# Reading a nanobody interface with dihydrofolate reductase

The starting design is a nanobody set against the enzyme dihydrofolate reductase.

Target: MTEPNVTLVVAVSSNGIIGRDGGLPWHLPSDLKRFKALTLGKPVIMGRKTWASIGRPLPGRPNIVISRDANFTAEGAVVVASLEAALAEGRRLAVELGTGEVCVIGGGEIYRQAIGLADILHVTTVAAEVDGDTRFPTIDPAIFEKTVDEPLPRGEKDSHAMHFSTWRRKS

Starting nanobody: QVQLQESGGGLVQPGGSLRLSCAASGSVVRRNNMGWYRQPPGKQREWVATISRGGSTNYADSVKGRFAISRDNAKNTVYLQMNDLKPEDTAVYYCNAYGSFLESWGQGTQVTVSS

Structure prediction before any mutation:
């Protein structure tokens, strides 16, 4: 019996930044398209700050929001109190949907908690250095192996070039 | 559903100026990076400018020094001031809201730079 994979999906600056007050300084429609392709039809897990930044449920995906505040509600999402509860709910939904994975989409605290449990990391590295306050956790090459490594030249719609990589947990 | 409505396009002579506006529904401007794109005749839509939630700006090389993007969070509106316009700037200009995982587009406004 195979449990659904835990997959992290992230866009990160060349210097490791995933968040800053005032927003990240890029426009990358091609990365949004890739994010949709990677996550559509699959449960997505996020923290409260990430939920607030989106402003509505991501369509076509079960949305799971982690908040320890018992009074917190998120219309169109399932609210749970911990990453463990989010993964349990996400895996249950993934089996029901037949998707084989649950996607963790941030923010930084959620990524820090989740990376130790992750099977797959999908990382878009943006060709920009950003002075920011939130970093993606260091990917330990003793634990994860890079299996996809694809330079993505800047398209007409994107403000920056990117590099896409997939990392898989070593057995 | 997010709605973005551009205005301010028109016909202008080379060297002239125009100011485009993008009015948004809800608090879209305050919550997102906002941007302007353009589609020249017979070409694909291309990025022009971005302003982050915090006010940081970035521009395509072809418009640096001539165009200025700004935002008014209280009016939920984004602007593009276009100076020293050239025939090559002729295009349909689109407003875009770029969020963490979603984006929205306006319907576009025509800018024509011609003698």
């Amino acid at each position: 019996m195979t449990e659904p994979n835990v997959t992290l999906v992230v866009a990160v600056s060349s210097n490791g930044i995933i968040g800053r007050d005032g927003g990240l300084p890029w426009h990358l429609p091609s990365d949004l398209k890739r994010f949709k392709a990677l996550t559509l039809g699959k449960p997505v897990i996020m923290g409260r700050k990430t939920w607030a930044s989106i402003g509505r449920p991501l369509p076509g995906r079960p949305n799971i929001v982690i908040s320890r505040d018992a009074n917190f509600t998120a219309e169109g999402a399932v609210v749970v109190a911990s990453l463990e509860a989010a993964l349990a709910e996400g895996r249950r939904l993934a089996v029901e949907l037949g998707t084989g994975e649950v996607c963790v989409i941030g923010g930084g605290e959620i990524y820090r908690q989740a990376i130790g449990l992750a099977d797959i990391l999908h990382v878009t590295t943006v060709a920009a250095e950003v002075d920011g306050d939130t970093r993606f956790p260091t990917i330990d090459p003793a634990i994860f192996e890079k299996t996809v490594d694809e330079p993505l030249p800047r398209g007409e719609k994107d403000s920056h070039a990117m590099h896409f990589s997939t990392w898989r947990r070593k057995s | 559903q997010v709605q973005l409505q551009e205005s301010g396009g028109g016909l202008v002579q080379p060297g002239g100026s125009l100011r485009l506006s993008c009015a948004a529904s809800g608090s879209v401007v305050r919550r997102n990076n906002m941007g302007w794109y353009r589609q020249p005749p017979g070409k694909q839509r291309e990025w022009v400018a971005t302003i982050s939630r915090g006010g940081s700006t970035n521009y395509a090389d072809s418009v640096k020094g001539r165009f200025a993007i700004s935002r008014d969070n209280a009016k939920n509106t984004v602007y593009l001031q276009m100076n020293d316009l050239k025939p090559e700037d002729t295009a349909v200009y689109y407003c875009n809201a770029y969020g963490s995982f979603l984006e929205s587009w306006g319907q576009g406004t025509q800018v024509t730079v011609s003698s």

Numbering runs sequentially along each chain, not by an antibody scheme. All structures and outcomes here are computed rather than measured.

The nanobody's CDR3 lies against target helix and loop residues, including L32, F35, I54 and L58. CDR1 and CDR2 hydrogen-bond to the target loop from G22 to H27, while the framework meets target E156, K157 and S159. Each candidate is built from, and compared with, the reference: the best design so far.

## F to I at position 101

What does this substitution do to the interaction? It is predicted to loosen it greatly. Binder F101 in CDR3 nestles among target F35, T50, I54, L58 and I105; with isoleucine, no reliable pose emerges. This largely hydrophobic pocket seems to need the bigger, flat ring.

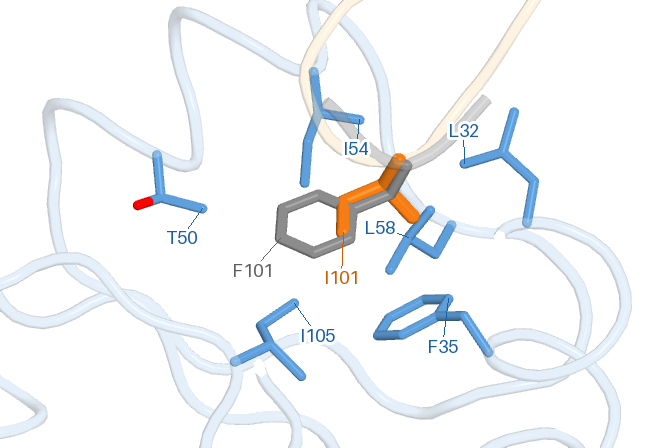
F to I at position 101 near target F35, I54 and I105, with the old side chain gray, the new one orange and target residues blue. Throughout, dashed lines are the polar contacts of just the one model drawn; a bond that most other predictions lack is treated as absent in the text.

## S to T at position 100

What is the binding outcome? No meaningful shift is predicted, so the reference stays. Threonine keeps this CDR3 serine's hydrogen bond to target S53 and adds packing on S53 and I54. Elsewhere, binder R53 gains a bond to the target D21 backbone, but binder F101 loses contact with target T50, perhaps an even trade.

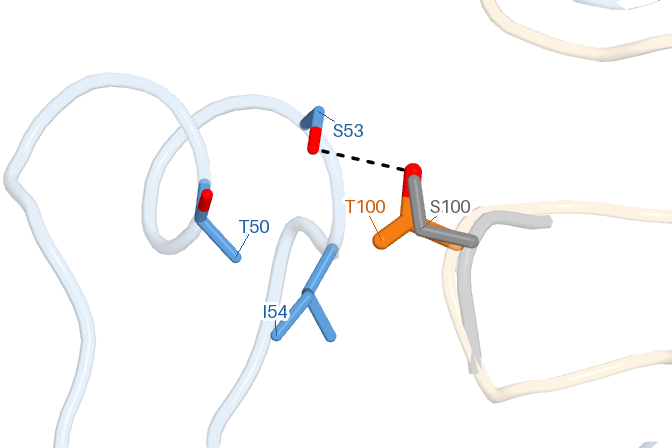
S to T at position 100 beside target S53 and I54.

## E to Q at position 103

Would this candidate bind more strongly or more weakly? Far more weakly, the prediction suggests. Binder E103 in CDR3 rests on target L32, and glutamine leaves the complex without a dependable pose. The side chains are similar in size, so charge may matter, though that contact does not explain why.

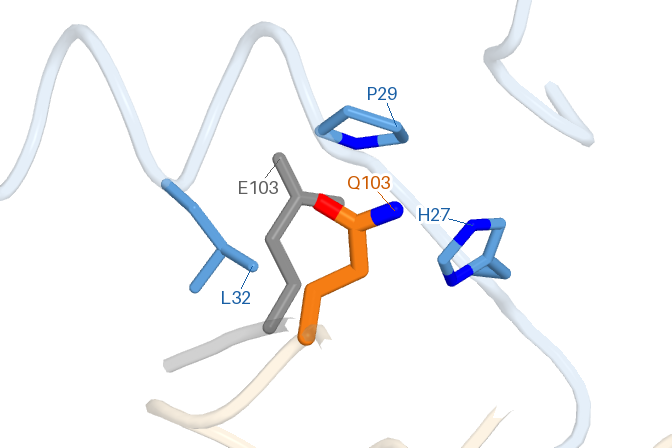
E to Q at position 103 near target P29 and L32.

## N to R at position 96, Y to W at position 98

Is this pair beneficial, detrimental or neutral? Strongly detrimental to predicted binding. In CDR3, N96 hydrogen-bonds to target H27, while Y98 packs against target W26, H27, L28 and L32 and bonds to the L28 backbone. The candidate has no convincing pose. Either larger side chain could crowd this loop.

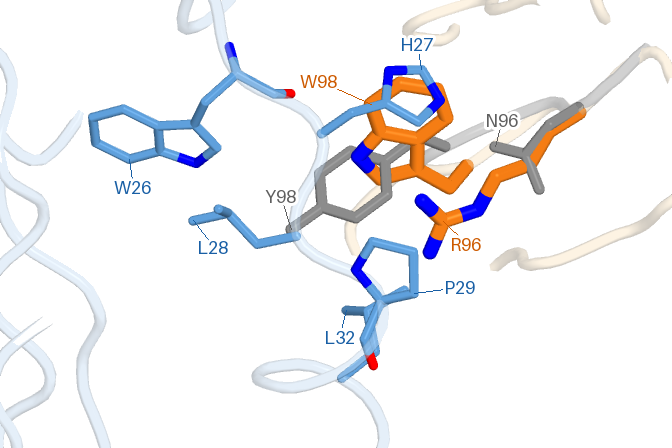
N to R at position 96 and Y to W at position 98, laid onto the reference pose by target H27 and L28.

## N to Y at position 58, L to E at position 102

How does the interaction respond? It is predicted to tighten, and both substitutions enter the reference. In CDR2, N58 only grazes target P25 and H160, whereas tyrosine packs on P25. In CDR3, L102 lies against target I54, R56 and L58; glutamate keeps the L58 contact and forms a salt bridge with R56. This candidate alone cannot divide the credit.

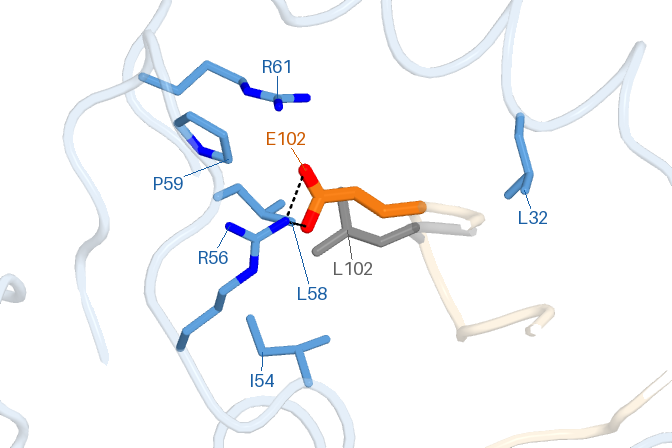
L to E at position 102 near target R56 and L58.

## E to L at position 102

What happens to binding? A large reduction is predicted. Restoring leucine removes the salt bridge to target R56, and no trustworthy pose remains. Because binder Y58 is still present, this isolates the glutamate's value and suggests that it drove the previous gain by complementing the arginine's charge.

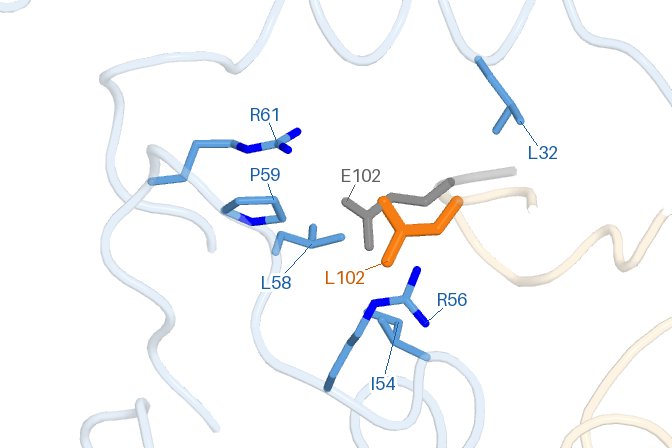
E to L at position 102 near target R56 and L58.

## G to V at position 99

Does valine make a stronger or a weaker binder? A much weaker one, as modelled. Binder G99 in CDR3 just brushes target L32, yet with valine the pose becomes uncertain. The loop may need glycine's small size or backbone freedom.

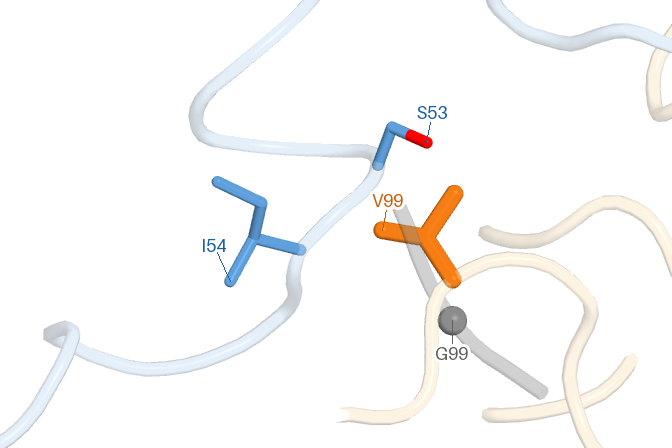
G to V at position 99 near target S53 and I54.

## R to Y at position 31

Does this help, harm or change nothing? It harms predicted binding. Binder R31 in CDR1 hydrogen-bonds to the backbone of target A52, while tyrosine finds no consistent contact. Arginine's long, flexible hydrogen-bond donor probably reaches where the ring cannot.

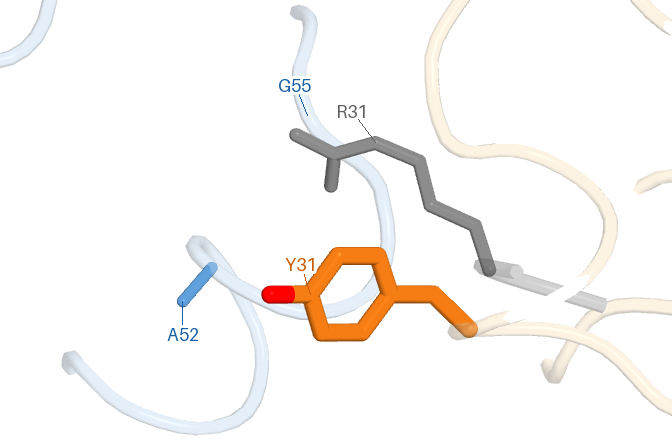
R to Y at position 31 near target A52 and G55.

## Y to G at position 98, E to K at position 103

What does this pair do to the interaction? It loosens it sharply in the prediction, leaving no reliable pose. Glycine removes the ring lying against target W26 through L28, and lysine reverses the charge beside target P29 and L32. Either could be responsible.

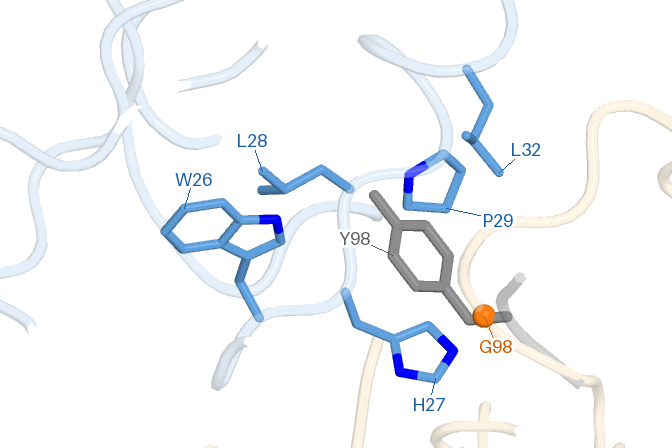
Y to G at position 98, laid onto the reference pose by target W26, H27 and L28.

## Y to F at position 98

What is the outcome for binding? A steep predicted drop, with no dependable pose. Phenylalanine keeps the ring but lacks the hydroxyl, which suggests that the hydrogen bond to the target L28 backbone matters alongside the packing.

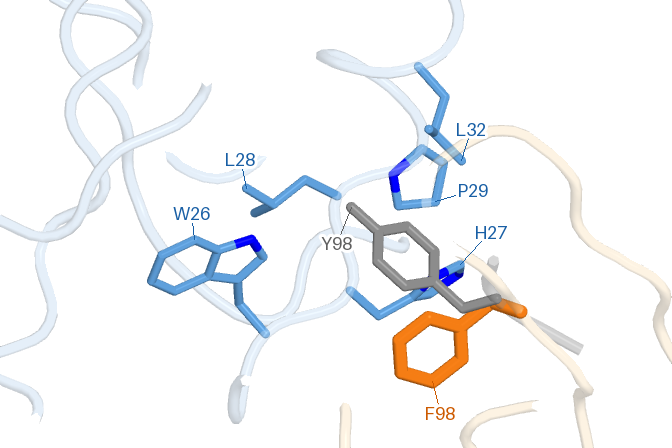
Y to F at position 98 near target H27, L28 and L32.

## G to T at position 35, N to Q at position 96

Would this candidate be stronger or weaker? Far weaker, by prediction, and its placement is uncertain. Binder G35 in CDR1 skims target H27, to which binder N96 hydrogen-bonds. Both substitutions add bulk near that histidine, where room may be scarce, but neither is tested alone.

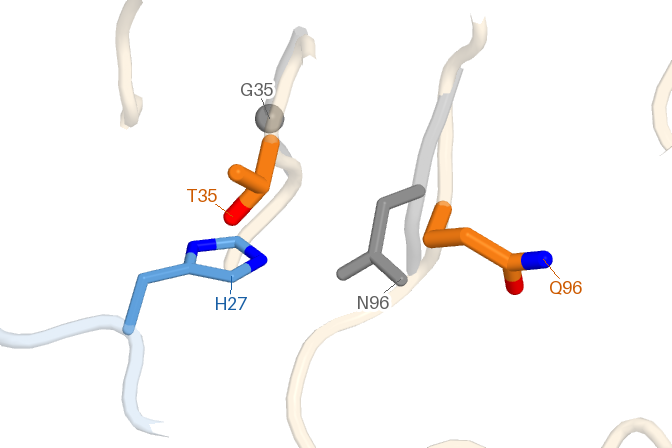
G to T at position 35 and N to Q at position 96, laid onto the reference pose by target H27.

## N to H at position 33, G to R at position 35

Are these substitutions beneficial, detrimental or neutral? Highly detrimental in the model, which finds no convincing pose. Binder N33 in CDR1 hydrogen-bonds to the backbone of target L24 and W26. Histidine may break those bonds, or arginine may crowd target H27.

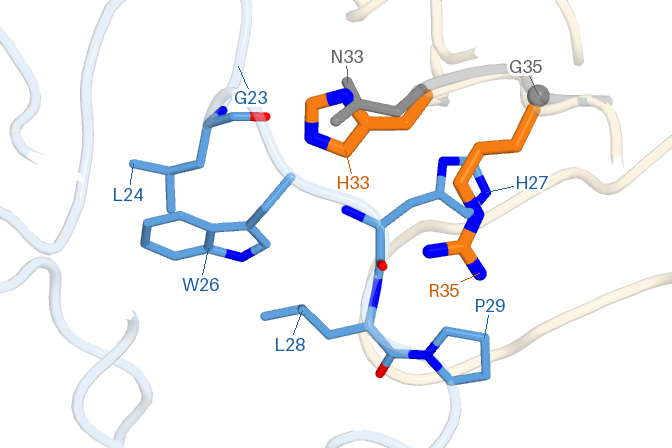
N to H at position 33 and G to R at position 35, laid onto the reference pose by target L24, W26 and H27.

## Y to I at position 58

What does isoleucine do to the interaction? It is predicted to tighten it greatly, and this candidate becomes the reference. Binder Y58 packs on target P25, whereas isoleucine only brushes target P25, W26, S159 and H160. These contacts do not explain the gain; perhaps a compact hydrophobic residue lets the surrounding interface settle.

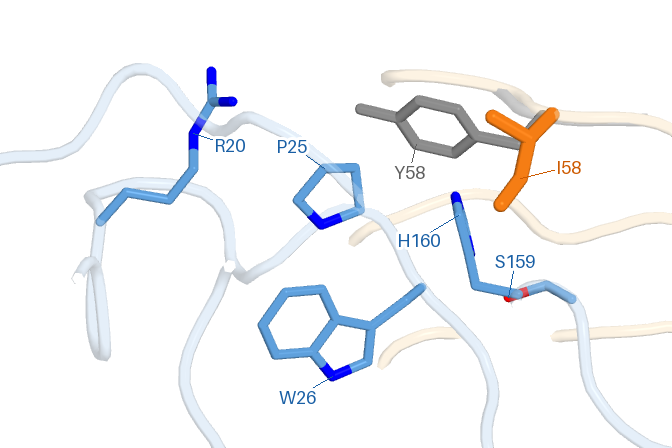
Y to I at position 58 near target P25, W26, S159 and H160.

## N to E at position 96, Y to H at position 98

How does binding fare? A large reduction is predicted. Glutamate retains the bond and packing with target H27. Histidine keeps the bond to the target L28 backbone but loses contact with W26, and binder S100 loses its bond to target S53. The smaller ring or the added charge could be the cause.

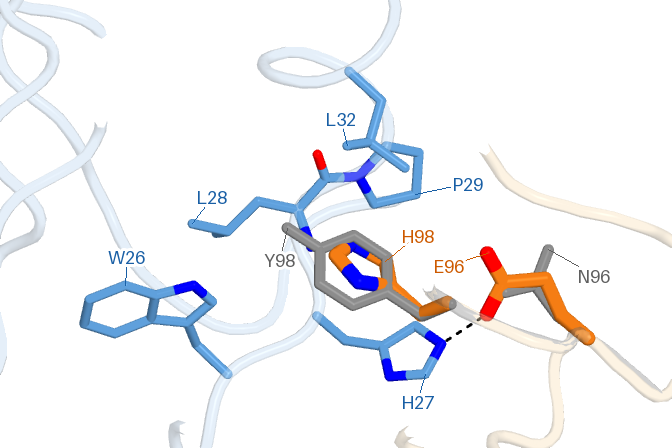
N to E at position 96 and Y to H at position 98 near target W26, H27 and L28.

## Y to N at position 98

Is this a stronger or a weaker candidate? Much weaker, the model suggests, with no trustworthy pose. Asparagine can hydrogen-bond, but probably lacks the reach and surface that tyrosine offers target W26, H27, L28 and L32.

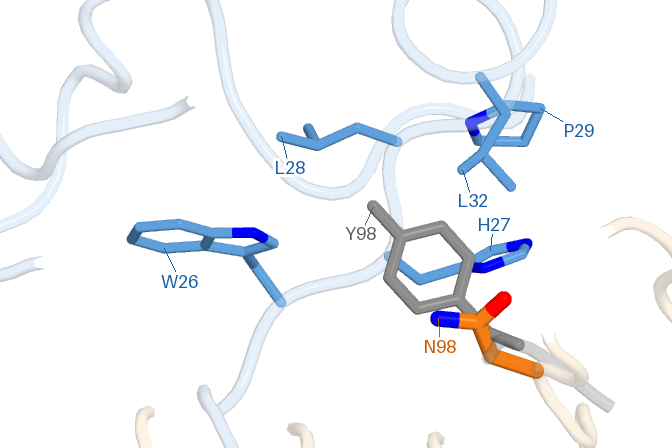
Y to N at position 98 near target W26, L28 and L32.

## Y to F at position 98, E to D at position 103

Is the effect helpful, harmful or neutral? Very harmful to predicted binding, and the pose is unresolved. Phenylalanine lacks the hydroxyl for the target L28 backbone, and aspartate shortens the side chain against target P29 and L32. Phenylalanine alone was already costly, so aspartate's effect remains unknown.

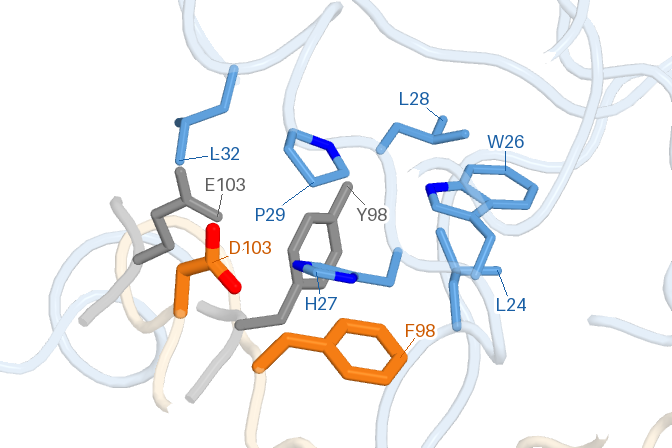
Y to F at position 98 and E to D at position 103 near target L28, P29 and L32.

## F to L at position 101

What does leucine do to the interaction? It is expected to loosen it substantially. Leucine still touches target F35, I54 and L58 but loses T50 and I105, although binder Y98 gains contact with target P29. As with isoleucine, hydrophobicity alone seems insufficient to fill this pocket.

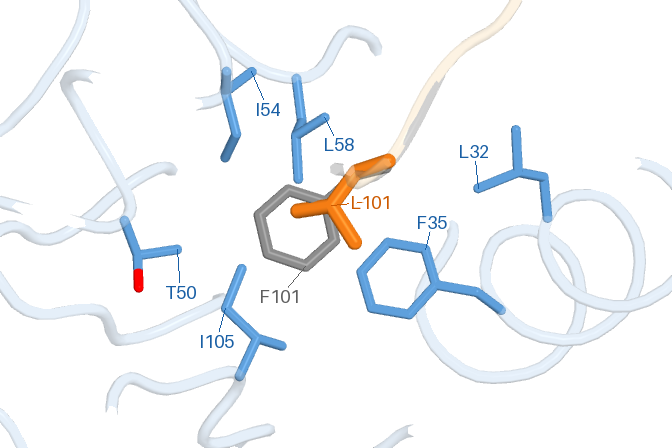
F to L at position 101 near target F35, T50 and I105.

## The final design and what the target favors

The best design carries N to I at position 58 and L to E at position 102. It has a confidently modelled interface and is predicted to bind far better than the start.

Final nanobody: QVQLQESGGGLVQPGGSLRLSCAASGSVVRRNNMGWYRQPPGKQREWVATISRGGSTIYADSVKGRFAISRDNAKNTVYLQMNDLKPEDTAVYYCNAYGSFEESWGQGTQVTVSS

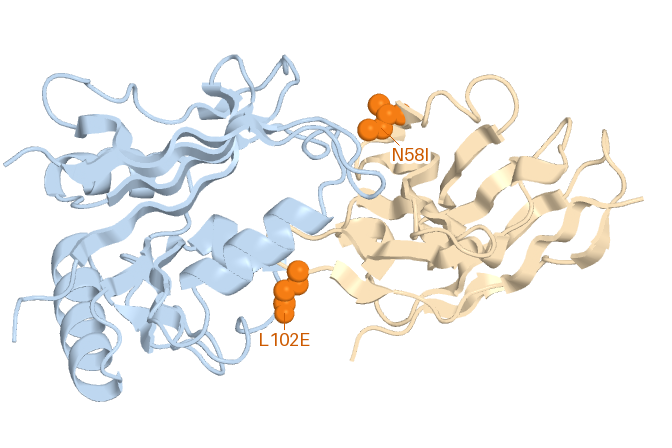
The final complex, with the target pale blue, the binder pale orange and side chains that differ from the start as orange spheres.

The predictions favor an interface carried by CDR3: phenylalanine at binder position 101 to fill the hydrophobic pocket, tyrosine at 98 for both packing and a backbone hydrogen bond, and glutamate at 102 to pair with target R56. They also favor keeping binder G99, E103 and R31, and choosing isoleucine over tyrosine at 58. Serine and threonine serve about equally at 100.

They disfavor smaller aliphatic residues at 101, every tested replacement at 98 and removal of the charge at 103. Added bulk at binder positions 33, 35 and 96, around target H27, also looks best avoided, though that evidence comes only from paired substitutions.